# A helical minibinder against a DUF4440 domain

The starting design is a 75-residue minibinder that lays two helices against a DUF4440 domain-containing protein from Pseudomonadota.

Target sequence: MAVIAPTLVAGIAGAAEPAPAGTADLPPDLATAIKQHEQATFRNDIVALGKLVADDYLLVNSDSTLQNKQSYLADFAVPGFKLDPYVMEEPVQKIWGDTALSAGRLHLTWTQDGKRQDRRVRIVHVWTKEDGHWRLKYTQLTRMT

Starting design: SIMGGEDLSGLSPEEKERLRERVRARFEESFKRMIEEFLEKGDTSEEGNEEFDREVEDALELYGEVMEEVERRMQ

Modelled complex:
Amino acid sequence: MAVIAPTLVAGIAGAAEPAPAGTADLPPDLATAIKQHEQATFRNDIVALGKLVADDYLLVNSDSTLQNKQSYLADFAVPGFKLDPYVMEEPVQKIWGDTALSAGRLHLTWTQDGKRQDRRVRIVHVWTKEDGHWRLKYTQLTRMT
Amino acid sequence: SIMGGEDLSGLSPEEKERLRERVRARFEESFKRMIEEFLEKGDTSEEGNEEFDREVEDALELYGEVMEEVERRMQ
Repeated sequence: MAVIAPTLVAGIAGAAEPAPAGTADLPPDLATAIKQHEQATFRNDIVALGKLVADDYLLVNSDSTLQNKQSYLADFAVPGFKLDPYVMEEPVQKIWGDTALSAGRLHLTWTQDGKRQDRRVRIVHVWTKEDGHWRLKYTQLTRMT
Repeated sequence: SIMGGEDLSGLSPEEKERLRERVRARFEESFKRMIEEFLEKGDTSEEGNEEFDREVEDALELYGEVMEEVERRMQ
């Protein structure tokens, strides 16, 4: 167990405060998908997560371990894990047609098996629009010391 | 997220069965939310119903895939 530090994905709604330049450039449908993903992670809403995450999703955890979509979702399915809502600080958002990046700094706090945990990370999310729907394609977490 | 998945092999057979039940219950709660959202939209068109049918099928497939991963963690 100890090898696996809970590392979590997703910011609260894409409109972080204070927001840097570029937040106003998000298409409304992407902003909605980002918010839905955040809410789904806070509620452990696995069916909603499954719709928002690409089938070939890759997560690079802050300890450099990798997770695919099924492993990512299983983290939310197994009881004893509860992620707290968070605010993305220093947000950076970029759009290149059907590809988007949403990044920032997070102070993650969570409960794991009754014990409180925290970690500070930089997070990078890459979203792609597939068949008219924005899906989370890639997440990388980098631990801040 | 839990990196590489939590090692659950140390659970007793009773604890593993309770874990399966709790995972299923969590999926059932998510599934109910999906149904509630469909009903709130009120889209009874053929296209809306076909899309919902696909979402149900996808959710059931997802359940199977996630349970396979959970079982792997219990091995």

Binder helix 1 runs past target P79 and A77 and on to the segment from R43 to V47, where binder F27 rests on the hydrophobic pair I46 and V47. Helix 2 covers the same pair with A59 and L62, then follows the target helix from Q70 to D75 with E65, V66, E69 and R73. A loop at the binder's N-terminus lies near the target's edge of the interface.

All structures and outcomes here are computed rather than measured, with the effect of each mutation inferred from how a structure prediction model scores the interface. Every mutation is made in the binder and compared with the working design, the best sequence up to that point.

## The N-terminal loop and the contact with P79

S1N, at the tip of the binder's loop, leaves the score essentially unchanged. Serine only grazes target N61 and Q67, whereas asparagine lies against N61 and D63 and hydrogen-bonds to D63. A bond made by a chain end may be too exposed and mobile to add much. The starting sequence remains the working design.

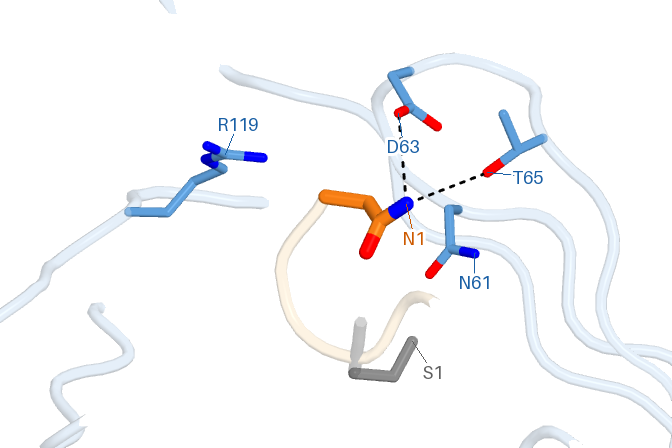
S1N near target N61 and D63, with the old binder overlaid on the new pose, the old side chain gray, the new one orange and target residues blue. These views use one predicted model apiece and draw its polar contacts as dashes; the text follows the consensus of the predictions, so the two can differ.

R22H, in helix 1, is computed to be favorable. Both side chains lie against target P79, so the partner is the same, but a compact, flat imidazole may suit the proline ring better than a long, flexible arginine does. A salt bridge also appears between binder E55 and target K51, although it is far from the mutation and its part is uncertain. H22 is carried forward.

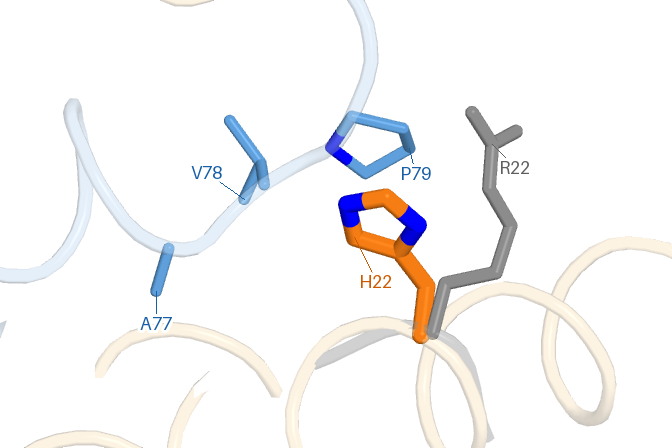
R22H beside target A77, V78 and P79.

G4R, back in the loop, makes no appreciable difference to the score. Glycine just brushes target D75, while the mutant forms a salt bridge with target D63 and a hydrogen bond from its backbone to D75. The charges are complementary, but the cost of ordering a loop and shedding water may cancel the gain. G4 is retained.

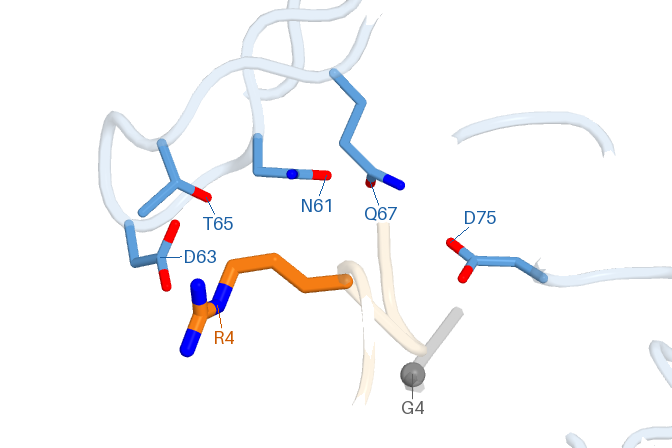
G4R near target D63 and D75, with the old binder overlaid on the new pose.

## Helix 1 and its flanking loop

R26D, in the middle of helix 1, is computed to be strongly unfavorable. Arginine lies across target N44, I46 and A77 and hydrogen-bonds to the backbone of F76 and V78. Aspartate keeps only a glancing contact with A77, and binder S30 and M34 also lose contacts with target I46 and V47, respectively. A short, negative side chain seems poorly matched to a site of nonpolar groups and backbone carbonyls.

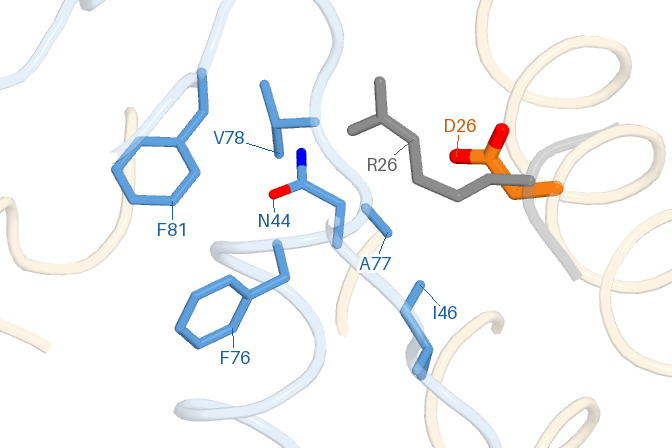
R26D among target N44, I46, F76, A77 and V78.

G4S scores about level with the working design. Where glycine skims target D75, serine skims N61, D63, T65, Q67 and D75 without settling on any. Binder M34 slips off target V47 at no evident cost. With glycine, arginine and serine all comparable, position 4 appears undemanding and stays as it is.

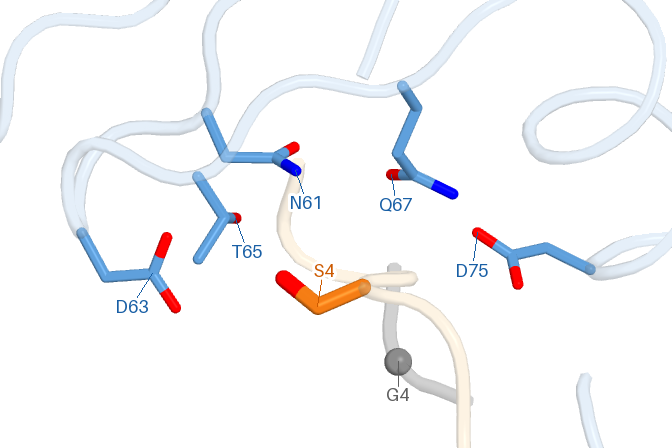
G4S near target N61, D63, T65, Q67 and D75, with the old binder overlaid on the new pose.

S30P, one turn beyond R26, is far inferior by the score, and the mutant cannot be placed on the target with confidence. Serine fits against target D45 and V47, hydrogen-bonding to D45 and to the backbone of I46 and V47. Proline has no hydroxyl for these bonds and also lacks the backbone NH that a helix needs. Either defect could account for the result.

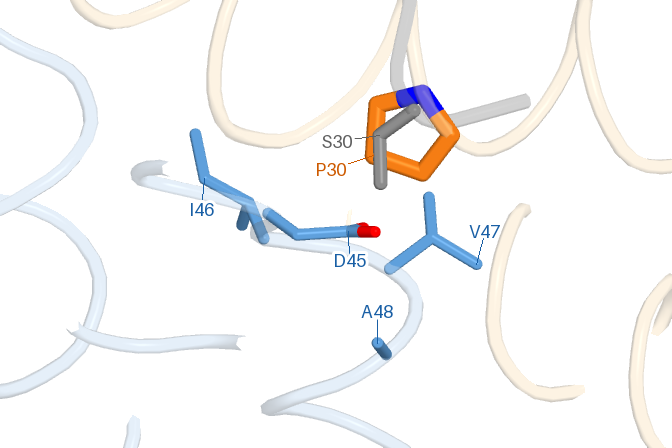
S30P beside target D45, I46 and V47, with the mutant overlaid on the earlier pose.

For V23R, also in helix 1, the computed effect is severely unfavorable, again with no reliable placement of the binder. Valine makes a close nonpolar contact with target A77. Arginine is much longer and carries a charge that needs water or a polar partner, so the likely explanation is that this snug site cannot accommodate it.

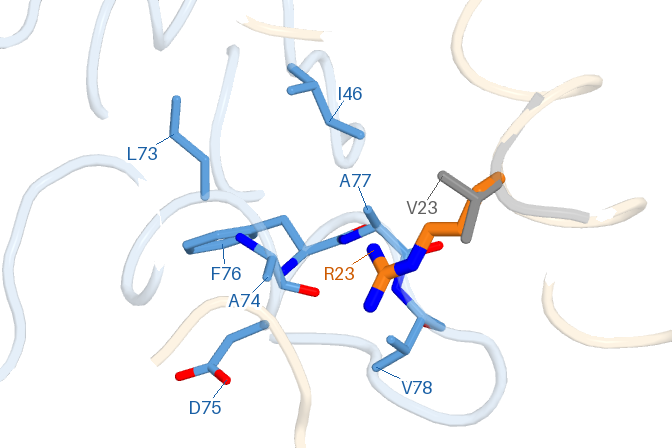
V23R near target A74, F76 and A77, with the mutant overlaid on the earlier pose.

H22I is markedly inferior by the score. Isoleucine still rests on target P79, as histidine does, so the contacts do not explain the drop. Branching at the β-carbon may present the wrong shape to the proline. Greater hydrophobicity is evidently not enough here, and H22 stays.

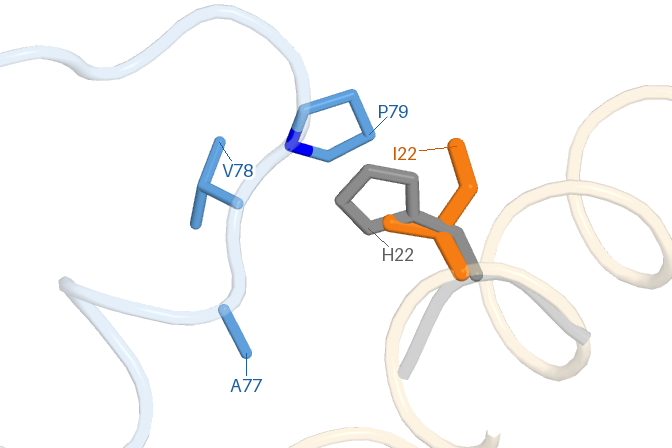
H22I beside target A77, V78 and P79.

E40R reverses a charge at the far end of helix 1 and is computed to be neutral. Neither residue keeps a stable contact with the target. The salt bridge from binder E55 to target K51 disappears without a penalty, suggesting that it contributes little. The mutation is not adopted.

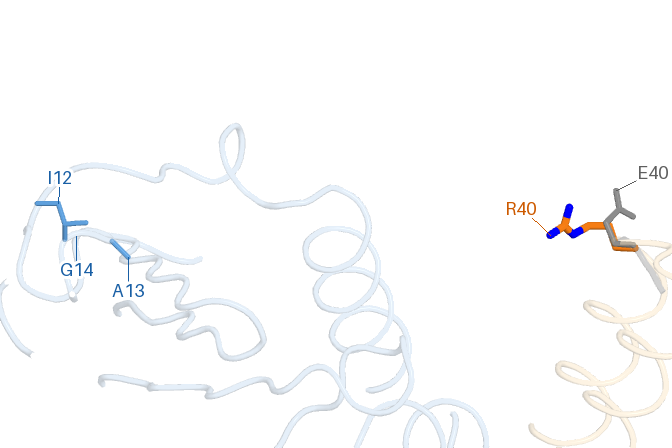
E40R, shown with target I12, A13 and G14.

H22V is computed to be highly unfavorable. Valine keeps the contact with target P79, while binder R26 loses its contact with target N44. Both β-branched residues tried at position 22 thus fare much worse than histidine, which improves on arginine. The pattern suggests that the shape of the side chain matters more than simply reaching the proline.

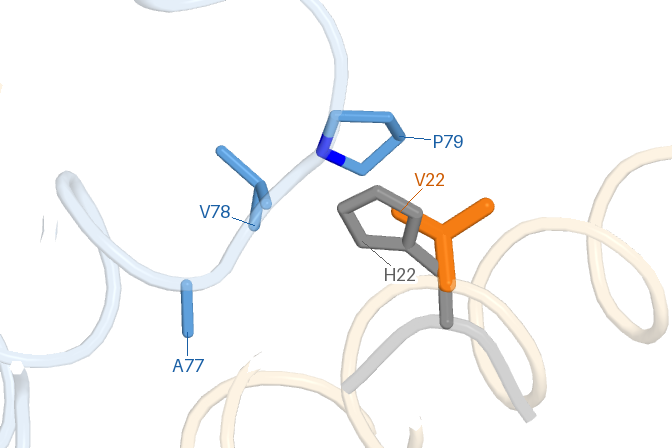
H22V beside target A77, V78 and P79.

With R26V, the score holds roughly steady. Valine gives up arginine's contact with target N44 and its hydrogen bonds to the backbone of F76 and V78, but still packs against I46 and A77. The distant E55 salt bridge is also lost. Arginine's hydrogen bonds therefore seem dispensable when nonpolar packing is preserved, which aspartate fails to do. R26 remains in the working design.

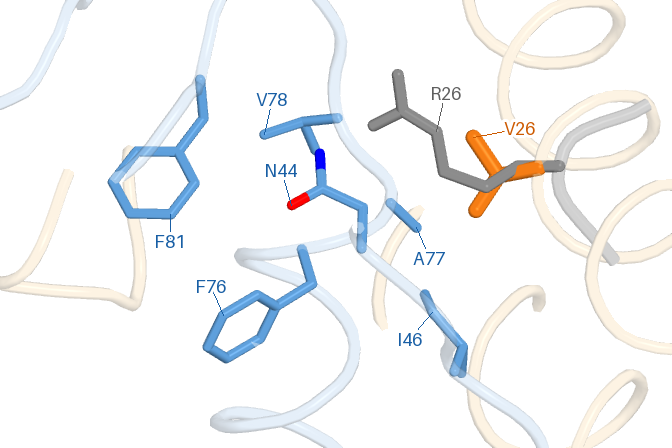
R26V among target N44, I46, F76 and A77.

G5S, in the N-terminal loop, is neither superior nor inferior by the score. A faint contact with target D75 gives way to a hydrogen bond with target S71. As at positions 1 and 4, an extra polar contact from this loop brings no predicted gain in binding, and glycine is kept.

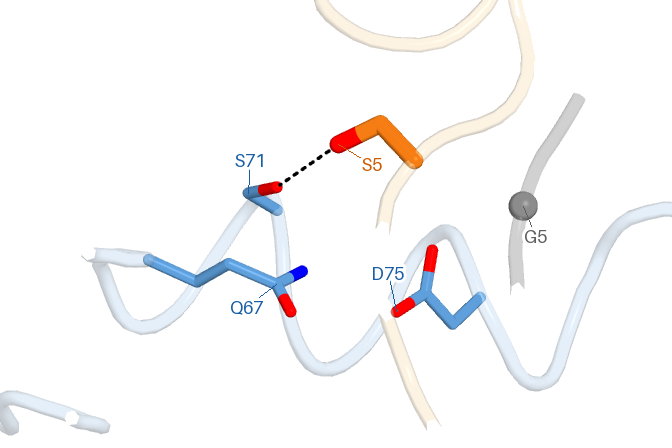
G5S near target Q67, S71 and D75.

M34H, farther along helix 1, has little computed effect. Histidine takes over methionine's contact with target V47 and also reaches K51. On helix 2, L62 gains a contact with target G50 while A59 loses its contact with V47. The packing seems to be redistributed without net benefit, so M34 stays.

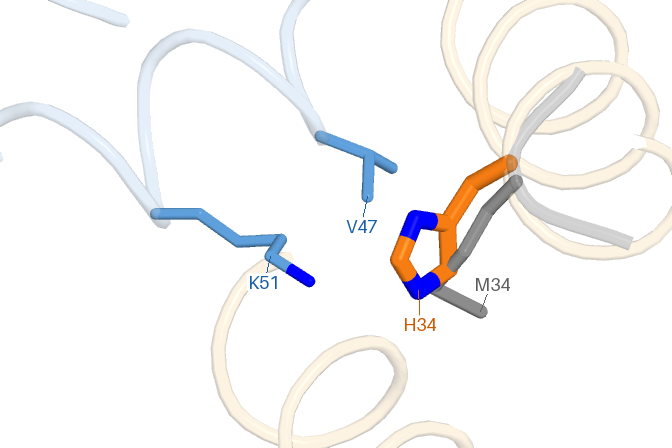
M34H beside target V47 and K51.

R26H proves far inferior by the score. Histidine packs on target N44 and I46 and hydrogen-bonds to their backbone, but abandons arginine's contacts with F76, A77 and V78. The E55 salt bridge is lost as well. Arginine and valine both touch I46 and A77, whereas histidine and aspartate do not span the two. This suggests that nonpolar carbon fitted between them is worth more than new hydrogen bonds to one side.

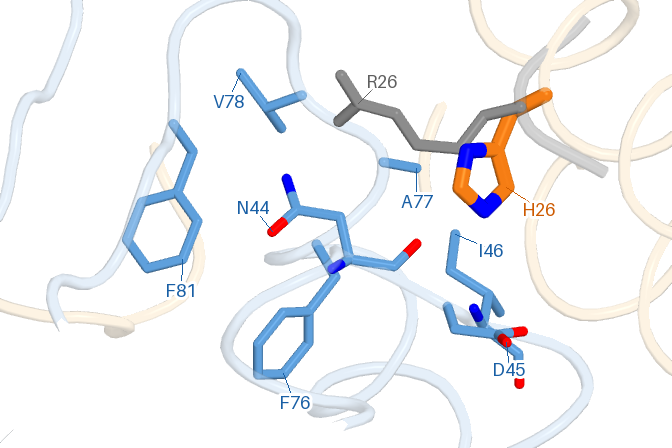
R26H among target N44, I46, F76, A77 and V78.

E40D shortens the side chain while keeping its charge, and the score hardly moves. Like glutamate and arginine, aspartate finds no lasting partner on the target, and the mutation is not kept. Binder M34 loses target V47 and binder R26 loses target A77, which cautions against attributing the results at position 26 to the A77 contact alone.

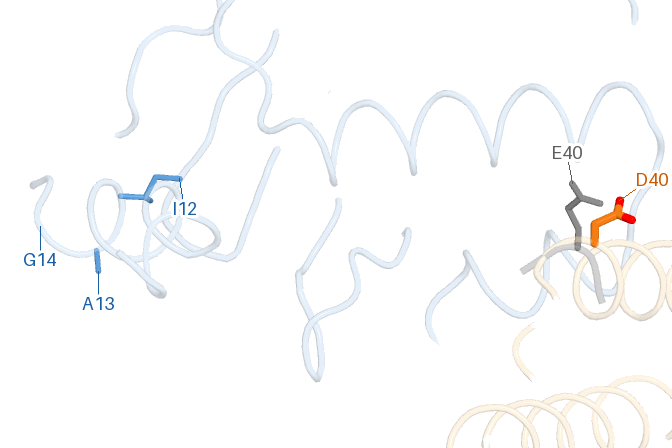
E40D, shown with target I12, A13 and G14.

## Helix 2 against L73 and A74

V66A, on the target-facing side of helix 2, is computed to be very unfavorable. Valine covers target L73 and A74, while alanine only grazes A74. Binder L62, one turn away, loses target I46 and picks up G50. Removing two methyl groups probably leaves a gap in the hydrophobic center and unsettles the neighboring packing. V66 is retained.

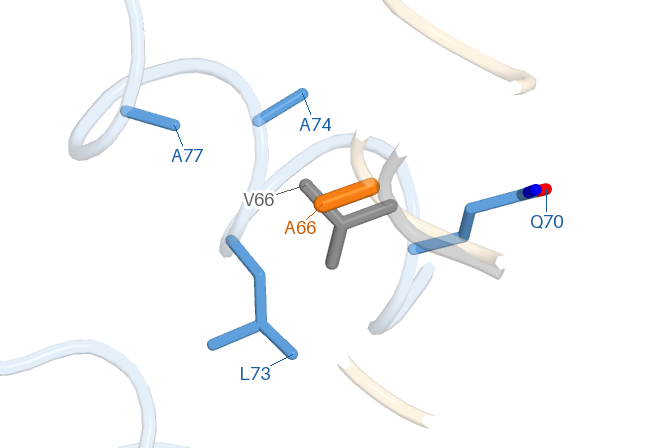
V66A near target Q70, L73, A74 and A77.

## The charged edge at R43 and D45

R33W, on helix 1, is superior by the score. Arginine forms a salt bridge with target D45 but also brings its positive charge close to target R43. Tryptophan gives up the salt bridge and packs against both residues. Relief of the repulsion and a broad aromatic face next to R43 probably both help, although this mutant cannot separate them. Binder R26 loses its contact with target A77, yet the net effect is favorable, and W33 is carried forward.

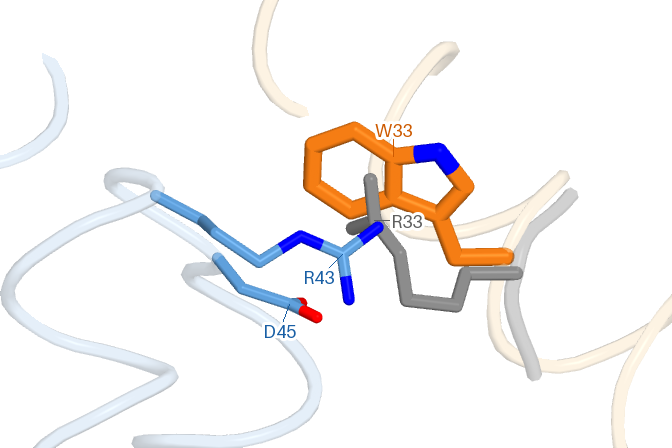
R33W beside target R43 and D45.

## What the target asks of a binder

The best design overall combines R22H and R33W. It is superior to the starting design by the score, and its interface is predicted with confidence.

Final design: SIMGGEDLSGLSPEEKERLREHVRARFEESFKWMIEEFLEKGDTSEEGNEEFDREVEDALELYGEVMEEVERRMQ

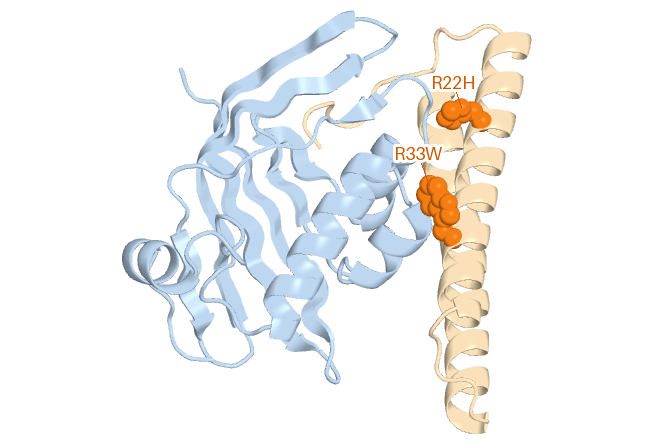
The whole final complex, with the target pale blue, the binder pale orange and the side chains changed from the start shown as orange spheres.

The predictions favor a closely fitted nonpolar center over target I46, V47, L73, A74 and A77. Valine suits binder positions 23 and 66, where arginine and alanine, respectively, are very costly. Binder F27, A59 and L62 complete this surface, and E65, E69 and R73 make polar contacts with target Q70, S71 and D75, though none of these positions is tested by mutation.

Around that center, the predictions favor serine over proline at position 30, where it hydrogen-bonds to target D45 and the adjoining backbone. Position 26 accepts arginine or valine against target I46, but not aspartate or histidine. At the two ends of the helix 1 contact, flat rings do best among the residues tried: histidine at position 22 against target P79, and tryptophan at position 33 against target R43 and D45. Isoleucine and valine are to be avoided at 22, and a positive charge at 33 appears to be a liability. Position 34 tolerates methionine or histidine, while added polar contacts in the N-terminal loop and changes at position 40 offer no predicted advantage.